Biochemist: The target is an oxidoreductase from a Gammaproteobacteria bacterium: MADQPRLRKPDTRTALAELLSQMRATFPLDAPDSRLCNLDCNGCSKKLLEFLEMQIEDWERRLGEGETPTFGDLEKLGRMARKIHRALVRNGVLSPDRNPEARS

The starting binder is a nanobody, numbered sequentially along its chain: DVQLVESGGGVVQPGGSLRLSCVASGYNLGLAQLGWYRQAPGKEREKVAHINILGTANYADSAKGRFTISRDESKNTVYLQMNSLRPEDTAAYYCRANNLYMLQSYWGQGTLVTVSS

Predicted starting complex, target first:
């Protein structure tokens, strides 16, 4: 994608929608419970995925209602998603170079 | 001002390893998509590795299994670990960053990797 729009202010709604799309493509939100929890993890993968999905659904609704997120909203969501991603990699639920078609 | 500075290049024998680093200043890599590109003399610049804002990595076929991209948010740094280097990996390596809301890419100045016996 070499073309850029003219010099315009960033569209945080579009940026947040793209972030949400990448989150849905990356995280195994539909994985069965038996694959997600184990006794050795401090942040059970099921609870992390449930929290993540709640955040995605909340933002999808707010965007659909016309809300404009702030840059702070983007930063908080992105940071939270990266922390969860690292935890899921550590827990063996994700690989560092996961192919979306290879979800479990 | 935004700067990306690569380091870690050098001369190495075939089969060797190098770790490239790219440190950002004036720019938070936390909301960036990050990539490593390379350009050999007389060739077009090509993507070698990419890591999205969530941490998922993708690699060119020529790098898969040998190279690993990673980021360290606390150091505002992205890395490329290169193992099993071959003479055809000889190139200038460039770090690239862009984020979703700024619609702008930033490039480093490059670091030279030479693989020869």
């Amino acid at each position: 994608m070499a073309d850029q729009p003219r010099l315009r202010k960033p569209d945080t709604r579009t940026a947040l929608a793209e972030l949400l799309s990448q989150m849905r493509a990356t995280f195994p939100l539909d994985a069965p419970d038996s694959r997600l929890c184990n006794l050795d993890c401090n942040g059970c993968s099921k609870k992390l995925l449930e929290f993540l999905e709640m955040q995605i659904e909340d933002w999808e609704r707010r965007l659909g209602e016309g809300e404009t997120p702030t840059f702070g909203d983007l930063e908080k969501l992105g940071r939270m998603a990266r922390k969860i991603h690292r935890a899921l990699v550590r827990n063996g639920v994700l690989s560092p170079d996961r192919n979306p078609e290879a979800r479990s | 001002d935004v700067q990306l500075v690569e380091s870690g290049g050098g001369v190495v024998q075939p089969g060797g390893s190098l770790r490239l680093s790219c440190v950002a200043s004036g720019y938070n890599l936390g909301l960036a998509q990050l990539g490593w590109y390379r350009q050999a003399p007389g060739k077009e610049r090509e993507k070698v590795a990419h890591i999205n804002i969530l941490g998922t990595a993708n690699y060119a076929d020529s790098a898969k299994g040998r190279f690993t991209i990673s980021r360290d948010e606390s150091k505002n740094t992205v890395y490329l670990q290169m193992n099993s280097l071959r003479p055809e990996d000889t190139a200038a390596y460039y770090c690239r960053a862009n984020n979703l809301y700024m619609l702008q890419s930033y490039w480093g100045q490059g670091t030279l990797v030479t693989v020869s016996s």

Structural biologist: Every structure and outcome here comes from computed predictions of the interface, not from measurement.

Biochemist: The first step is Thr56Val, in the binder's CDR2. What does it do to binding?

Structural biologist: The starting design has no reliable pose, so Thr56's contacts are unknown. Predicted binding becomes stronger, and this variant becomes the working design. Val56 rests against target His85 and Arg98. Replacing a hydroxyl with a methyl probably suits the nonpolar parts of those side chains.

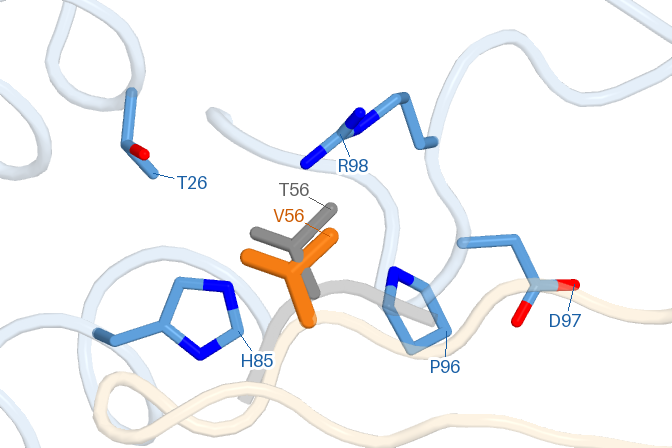
Thr56Val, with the old side chain gray, the new one orange, and target residues including His85 and Arg98 blue. Here and below, any dashes link polar atoms that lie close in one sampled model; the text counts only contacts that most of the models share.

Biochemist: If we swap in Asn52Asp and Asn58Lys, both in CDR2, does the binder hold on differently?

Structural biologist: Asn52 grazes target Gln22, and Asn58 lies against target Arg98. The predicted hold weakens, so both asparagines stay. No dependable pose emerges. Lysine might repel Arg98, but either swap could be responsible.

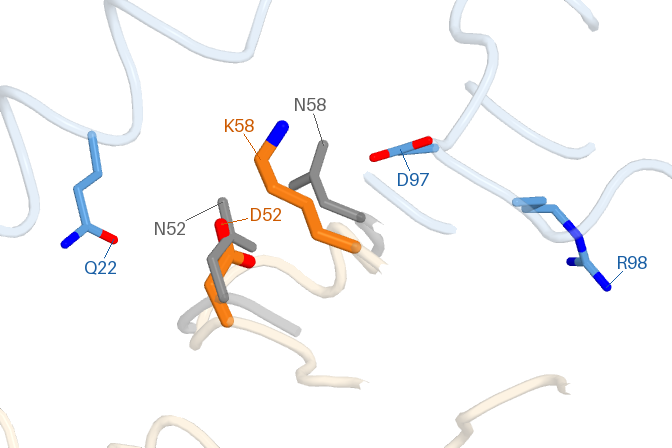
Asn52Asp and Asn58Lys with target Gln22, Asp97 and Arg98.

Biochemist: Could Ala57Leu in CDR2, with Leu103Gly in CDR3, weaken the interaction?

Structural biologist: Ala57 skims the target loop from Pro96 to Arg98, while Leu103 has no lasting contact. Weakening is unlikely; the pair is predicted to strengthen binding, and both carry forward. Leu57 forms a backbone-to-backbone hydrogen bond with target Arg98. That may anchor CDR2, though Gly103 could also contribute.

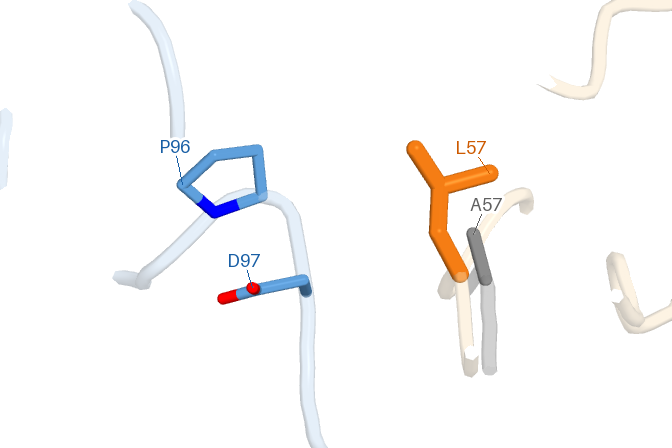
Ala57Leu beside target Pro96 and Asp97.

Biochemist: With Met102Thr and Gln104Arg in CDR3, is the binder tighter or looser than the working design?

Structural biologist: Met102 brushes target Leu7 and Pro10; Gln104 has no regular partner. Modelled binding is tighter, and both swaps stay. Thr102 makes no sustained contact, and Arg104 just reaches target Arg6 and Leu7. The binder shifts, bringing its Tyr101 against target Thr12, so the benefit may be indirect.

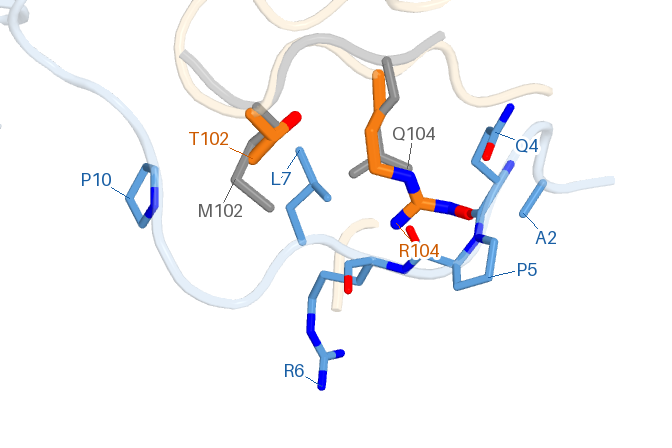
Met102Thr and Gln104Arg with target residues including Arg6, Leu7 and Pro10.

Biochemist: What consequence does Ile53Glu, in CDR2, have for binding?

Structural biologist: Ile53 hydrogen-bonds through its backbone to target Arg82. Predicted binding becomes much weaker, so isoleucine stays. Glu53 keeps that bond, but binder Leu100 and Tyr101 lose their packing against target Glu18 and Thr12, respectively. Perhaps a charge sits poorly near target Leu19, despite the nearby arginine.

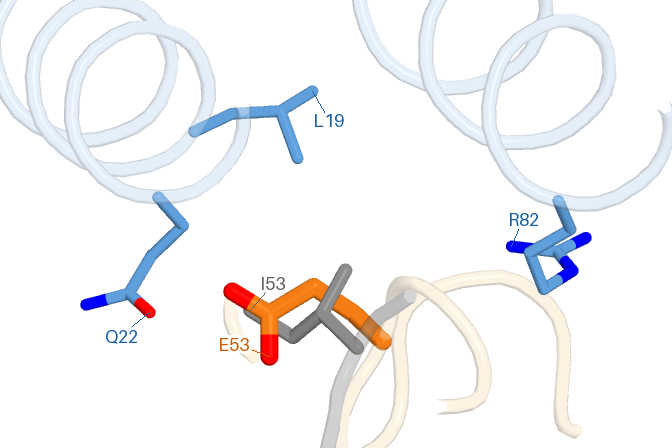
Ile53Glu with target Leu19, Gln22 and Arg82.

Biochemist: If we swap in Val56Asp and Asn58Asp, does the hold change?

Structural biologist: Val56 sits against target His85 and Arg98, and Asn58 lightly touches that arginine. The binder is predicted to lose much of its hold, so neither swap stays. There is no trustworthy pose. Burying a charge at position 56 could be costly, but this step cannot separate the swaps.

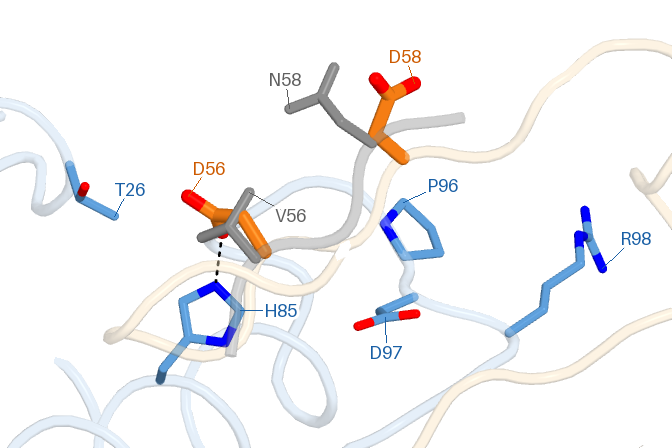
Val56Asp and Asn58Asp with target residues including His85, Asp97 and Arg98.

Biochemist: Could Asn28Gly in CDR1, with Tyr101Leu in CDR3, weaken the interaction?

Structural biologist: Asn28 has no stable contact, whereas Tyr101 meets target Pro10, Thr12, Phe71 and Leu74. The interaction is expected to strengthen, and both join the working design. Gly28 stays uninvolved, and Leu101 keeps only the contact with Phe71. Leucine may fit that nonpolar patch more comfortably, or glycine may relax CDR1; the contacts don't settle it.

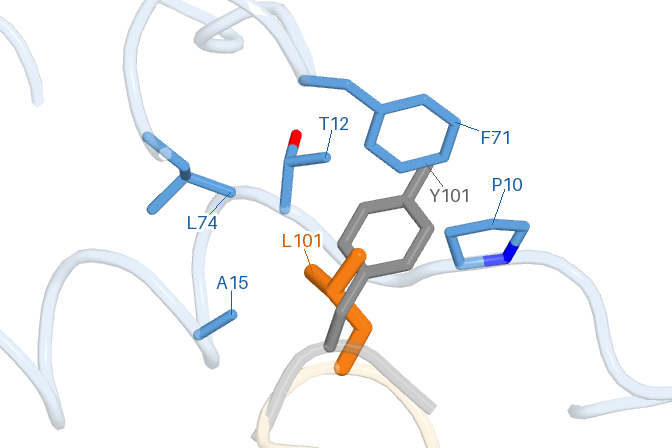
Tyr101Leu with target Pro10, Thr12, Ala15, Phe71 and Leu74.

Biochemist: Is a variant with Val56His and Arg104Tyr tighter or looser?

Structural biologist: Val56 leans on target His85, and Arg104 now grazes target Arg8. Predicted binding is far looser, so both swaps are dropped. His56 contacts target Thr26, His85, Asp97 and Arg98, hydrogen-bonding to His85 and the Arg98 backbone, while Tyr104 meets target Gln4. However, binder Leu54 loses its backbone hydrogen bond to His85. The added contacts may come at the expense of CDR2's fit.

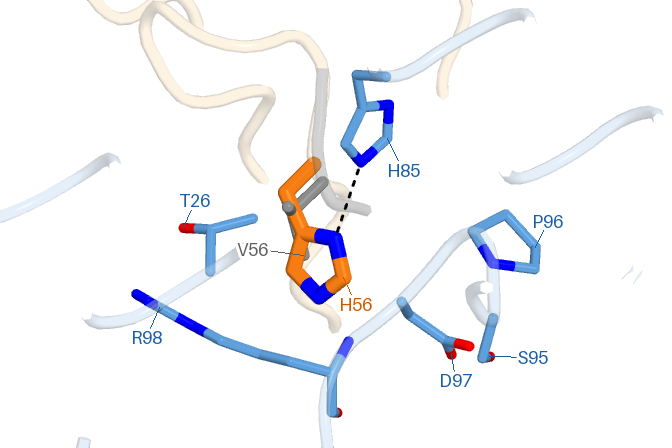
Val56His among target residues including Thr26, His85, Asp97 and Arg98.

Biochemist: What do Ile53Val and Leu57Ile do to binding?

Structural biologist: Ile53 has its backbone bond to target Arg82. Leu57 lies against target Pro96 and Asp97, with backbone-to-backbone bonds to Pro96 and Arg98. Computed binding becomes weaker, and the working design stands. Val53 keeps its bond, but Ile57 loses both interactions with Pro96, and binder Leu54 loses its bond to target His85. Isoleucine's branching near the backbone may hinder loop pairing, though the smaller Val53 could matter too.

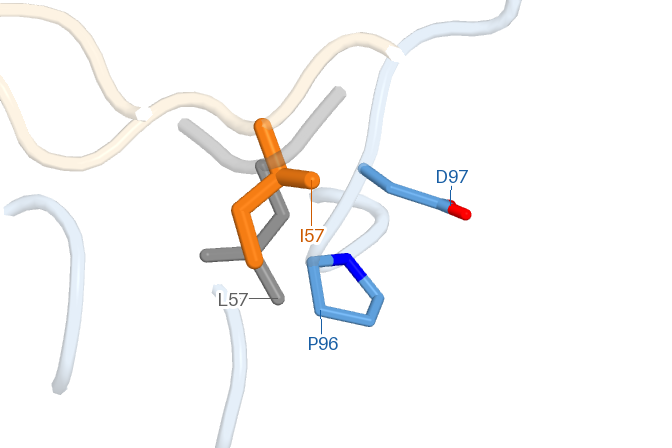
Leu57Ile beside target Pro96 and Asp97.

Biochemist: With Leu31Phe in CDR1 and Val56Ile, does the binder hold on differently?

Structural biologist: Leu31 nestles against target Leu74 and Glu75, and Val56 against target His85. The modelled hold is far weaker, so neither is kept. No convincing pose remains. Both swaps add bulk, so crowding at either site is plausible.

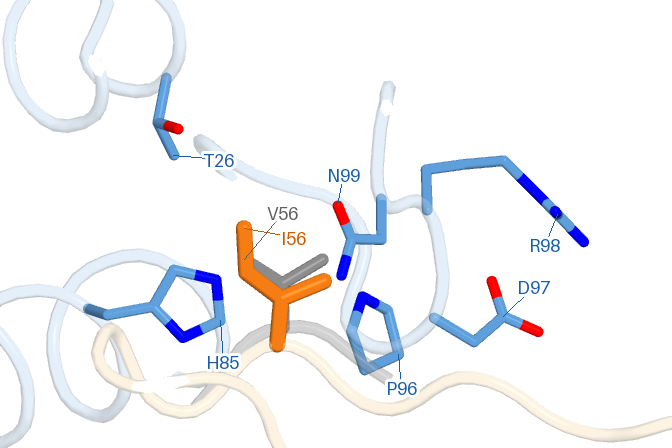
Val56Ile with target residues including Thr26, His85 and Asn99.

Biochemist: Could Gln33Ser, in CDR1, weaken the interaction?

Structural biologist: Gln33 has no persistent target contact. Weakening is unlikely; predicted binding stays similar, and the swap isn't adopted. Ser33 also finds no partner, which may explain the tolerance. Binder Leu31 gains contact with target Phe71, without evident benefit.

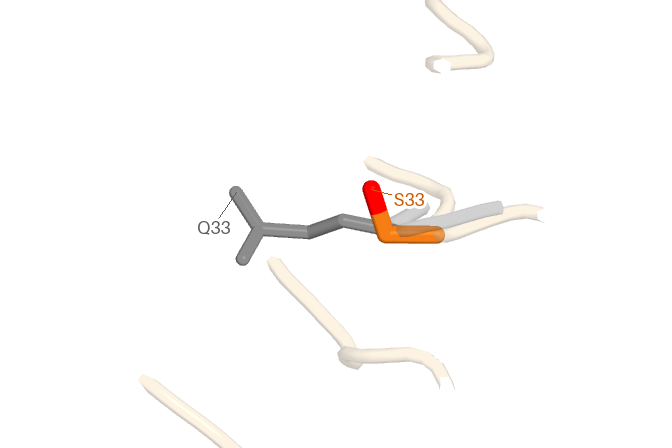
Gln33Ser, with no target residue close enough to draw.

Biochemist: Is Gln33Ser combined with Asn58Asp tighter or looser?

Structural biologist: Gln33 still lacks a partner, and Asn58 brushes target Arg98. Predicted affinity roughly matches the working design, which stays. Ser33 adds no contact, while Asp58 packs against Arg98 and forms a salt bridge, perhaps offset by the cost of shedding water. This tolerance points toward Val56Asp as the earlier problem, although the background has since changed.

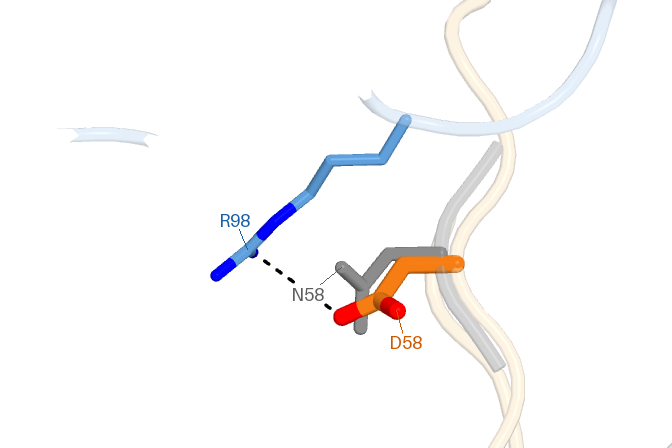
Asn58Asp beside target Arg98.

Biochemist: What consequence do Leu57Val and Arg104Leu have?

Structural biologist: Leu57 pairs with the target's Pro96 to Arg98 loop, and Arg104 skims target Arg8. Predicted binding becomes weaker, so both are set aside. Val57 touches target Asp97 but loses the backbone bonds. Leu104 meets target Pro5 and Arg6, and binder Glu73 stops packing against target Arg82. As with isoleucine, branching near the backbone may suit position 57 poorly, though neither swap comes alone.

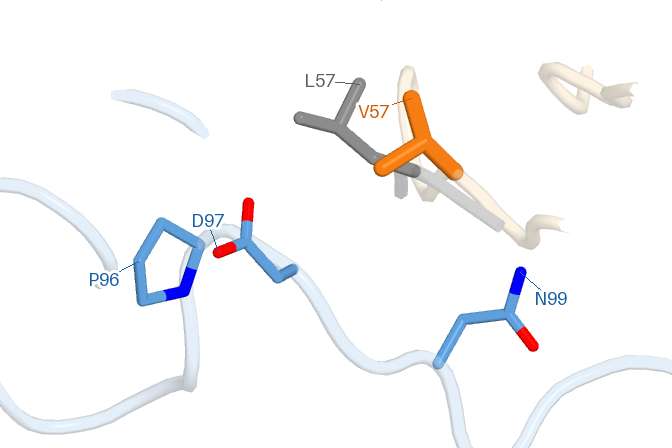
Leu57Val with target Pro96, Asp97 and Asn99.

Biochemist: If we swap in Leu29Phe, Ala32Leu and Gln33Ser in CDR1, plus Ser105Asp in CDR3, does the hold change?

Structural biologist: None of the old residues consistently touches the target. The binder is predicted to hold on better, and all four carry forward. The new residues make no lasting contact either. Binder Leu31 gains packing against target Phe71, while binder Glu73 loses packing against target Arg82. Gln33Ser alone gives that Phe71 contact without benefit, so the contacts don't explain this gain.

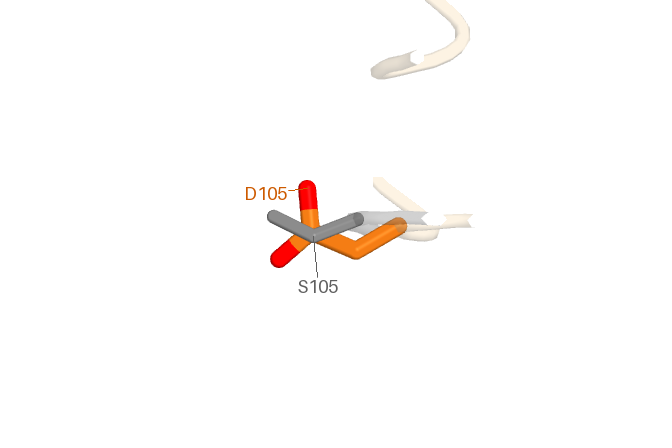
Ser105Asp, with no target residue near enough to show.

Biochemist: Could Leu54Pro and Asn58His, in CDR2, weaken the interaction?

Structural biologist: Leu54 lies against target Gln22, Met23 and Thr26, and its backbone hydrogen-bonds to target His85. Asn58 now has no firm contact. Yes, predicted binding weakens greatly, and neither stays. Pro54 loses Met23 and the hydrogen bond, His58 finds no partner, and the binder shifts, its Val56 leaving His85. Proline's short, rigid ring probably distorts the loop.

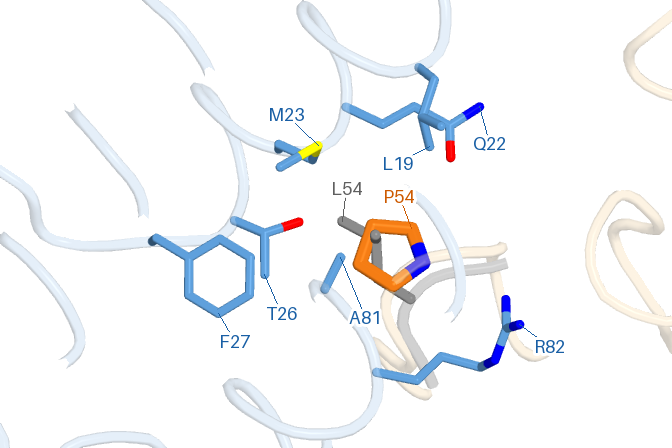
Leu54Pro with target residues including Gln22, Met23 and Thr26.

Biochemist: Is a variant with Gly30Arg, Asn52Arg, Val56Leu and Leu100Glu, spanning all three CDRs, tighter or looser?

Structural biologist: Gly30's backbone bonds to target Arg82, and Asn52 grazes target Gln22. Val56 contacts target His85 and Asn99, and Leu100 meets target Ala15 and Glu18. Modelled binding is far looser, so the working design stands. No reliable pose is found. Arg30 might repel Arg82, and Glu100 might repel Glu18, but no single swap can be blamed.

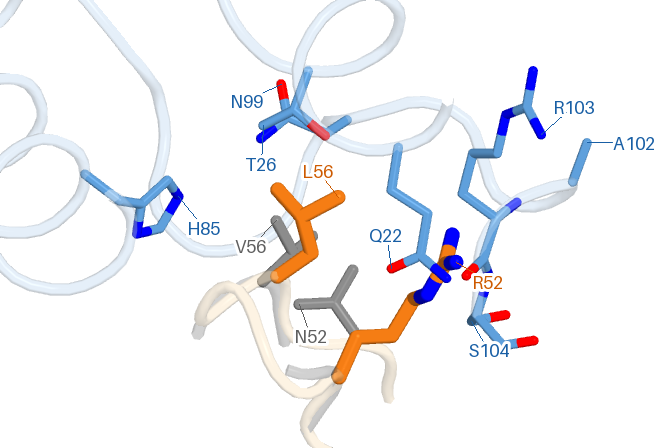
Val56Leu and Asn52Arg laid onto the earlier design's pose, with target residues including Gln22, His85 and Asn99.

Biochemist: Which design comes out best overall?

Structural biologist: The one carrying Asn28Gly, Leu29Phe, Ala32Leu, Gln33Ser, Thr56Val, Ala57Leu, Tyr101Leu, Met102Thr, Leu103Gly, Gln104Arg and Ser105Asp. It has a confidently modelled interface and is predicted to bind far better than the start: DVQLVESGGGVVQPGGSLRLSCVASGYGFGLLSLGWYRQAPGKEREKVAHINILGVLNYADSAKGRFTISRDESKNTVYLQMNSLRPEDTAAYYCRANNLLTGRDYWGQGTLVTVSS

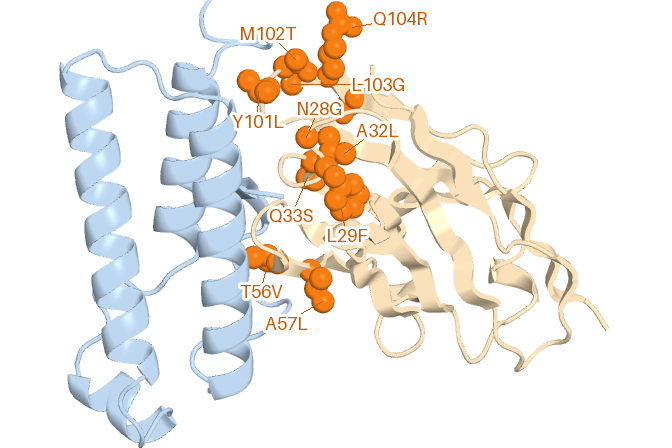
The whole final complex, target pale blue and binder pale orange, with side chains that differ from the start as orange spheres.

Biochemist: So what does this target want from a binder?

Structural biologist: The predictions favor nonpolar side chains supported by backbone hydrogen bonds. In CDR2, that means Leu54 against target Gln22, Met23 and Thr26, a compact Val56 against target His85, and Leu57 along target Pro96 and Asp97. The binder's backbone bonds to target Arg82 at Gly30 and Ile53, to His85 at Leu54, and to Pro96 at Leu57.

Around that core, binder Tyr27, Leu31 and Leu101 gather on target Phe71, and binder Leu100 covers target Ala15 and Glu18. Framework Glu73 forms a salt bridge with target Arg82, though binder Arg71 puts a like charge nearby.

The predictions disfavor glutamate at binder position 53. Less certainly, because those swaps come in combinations, they also disfavor proline at 54, charge or extra bulk at 56, and valine or isoleucine at 57. Preserving CDR2's fit appears to matter more than adding contacts.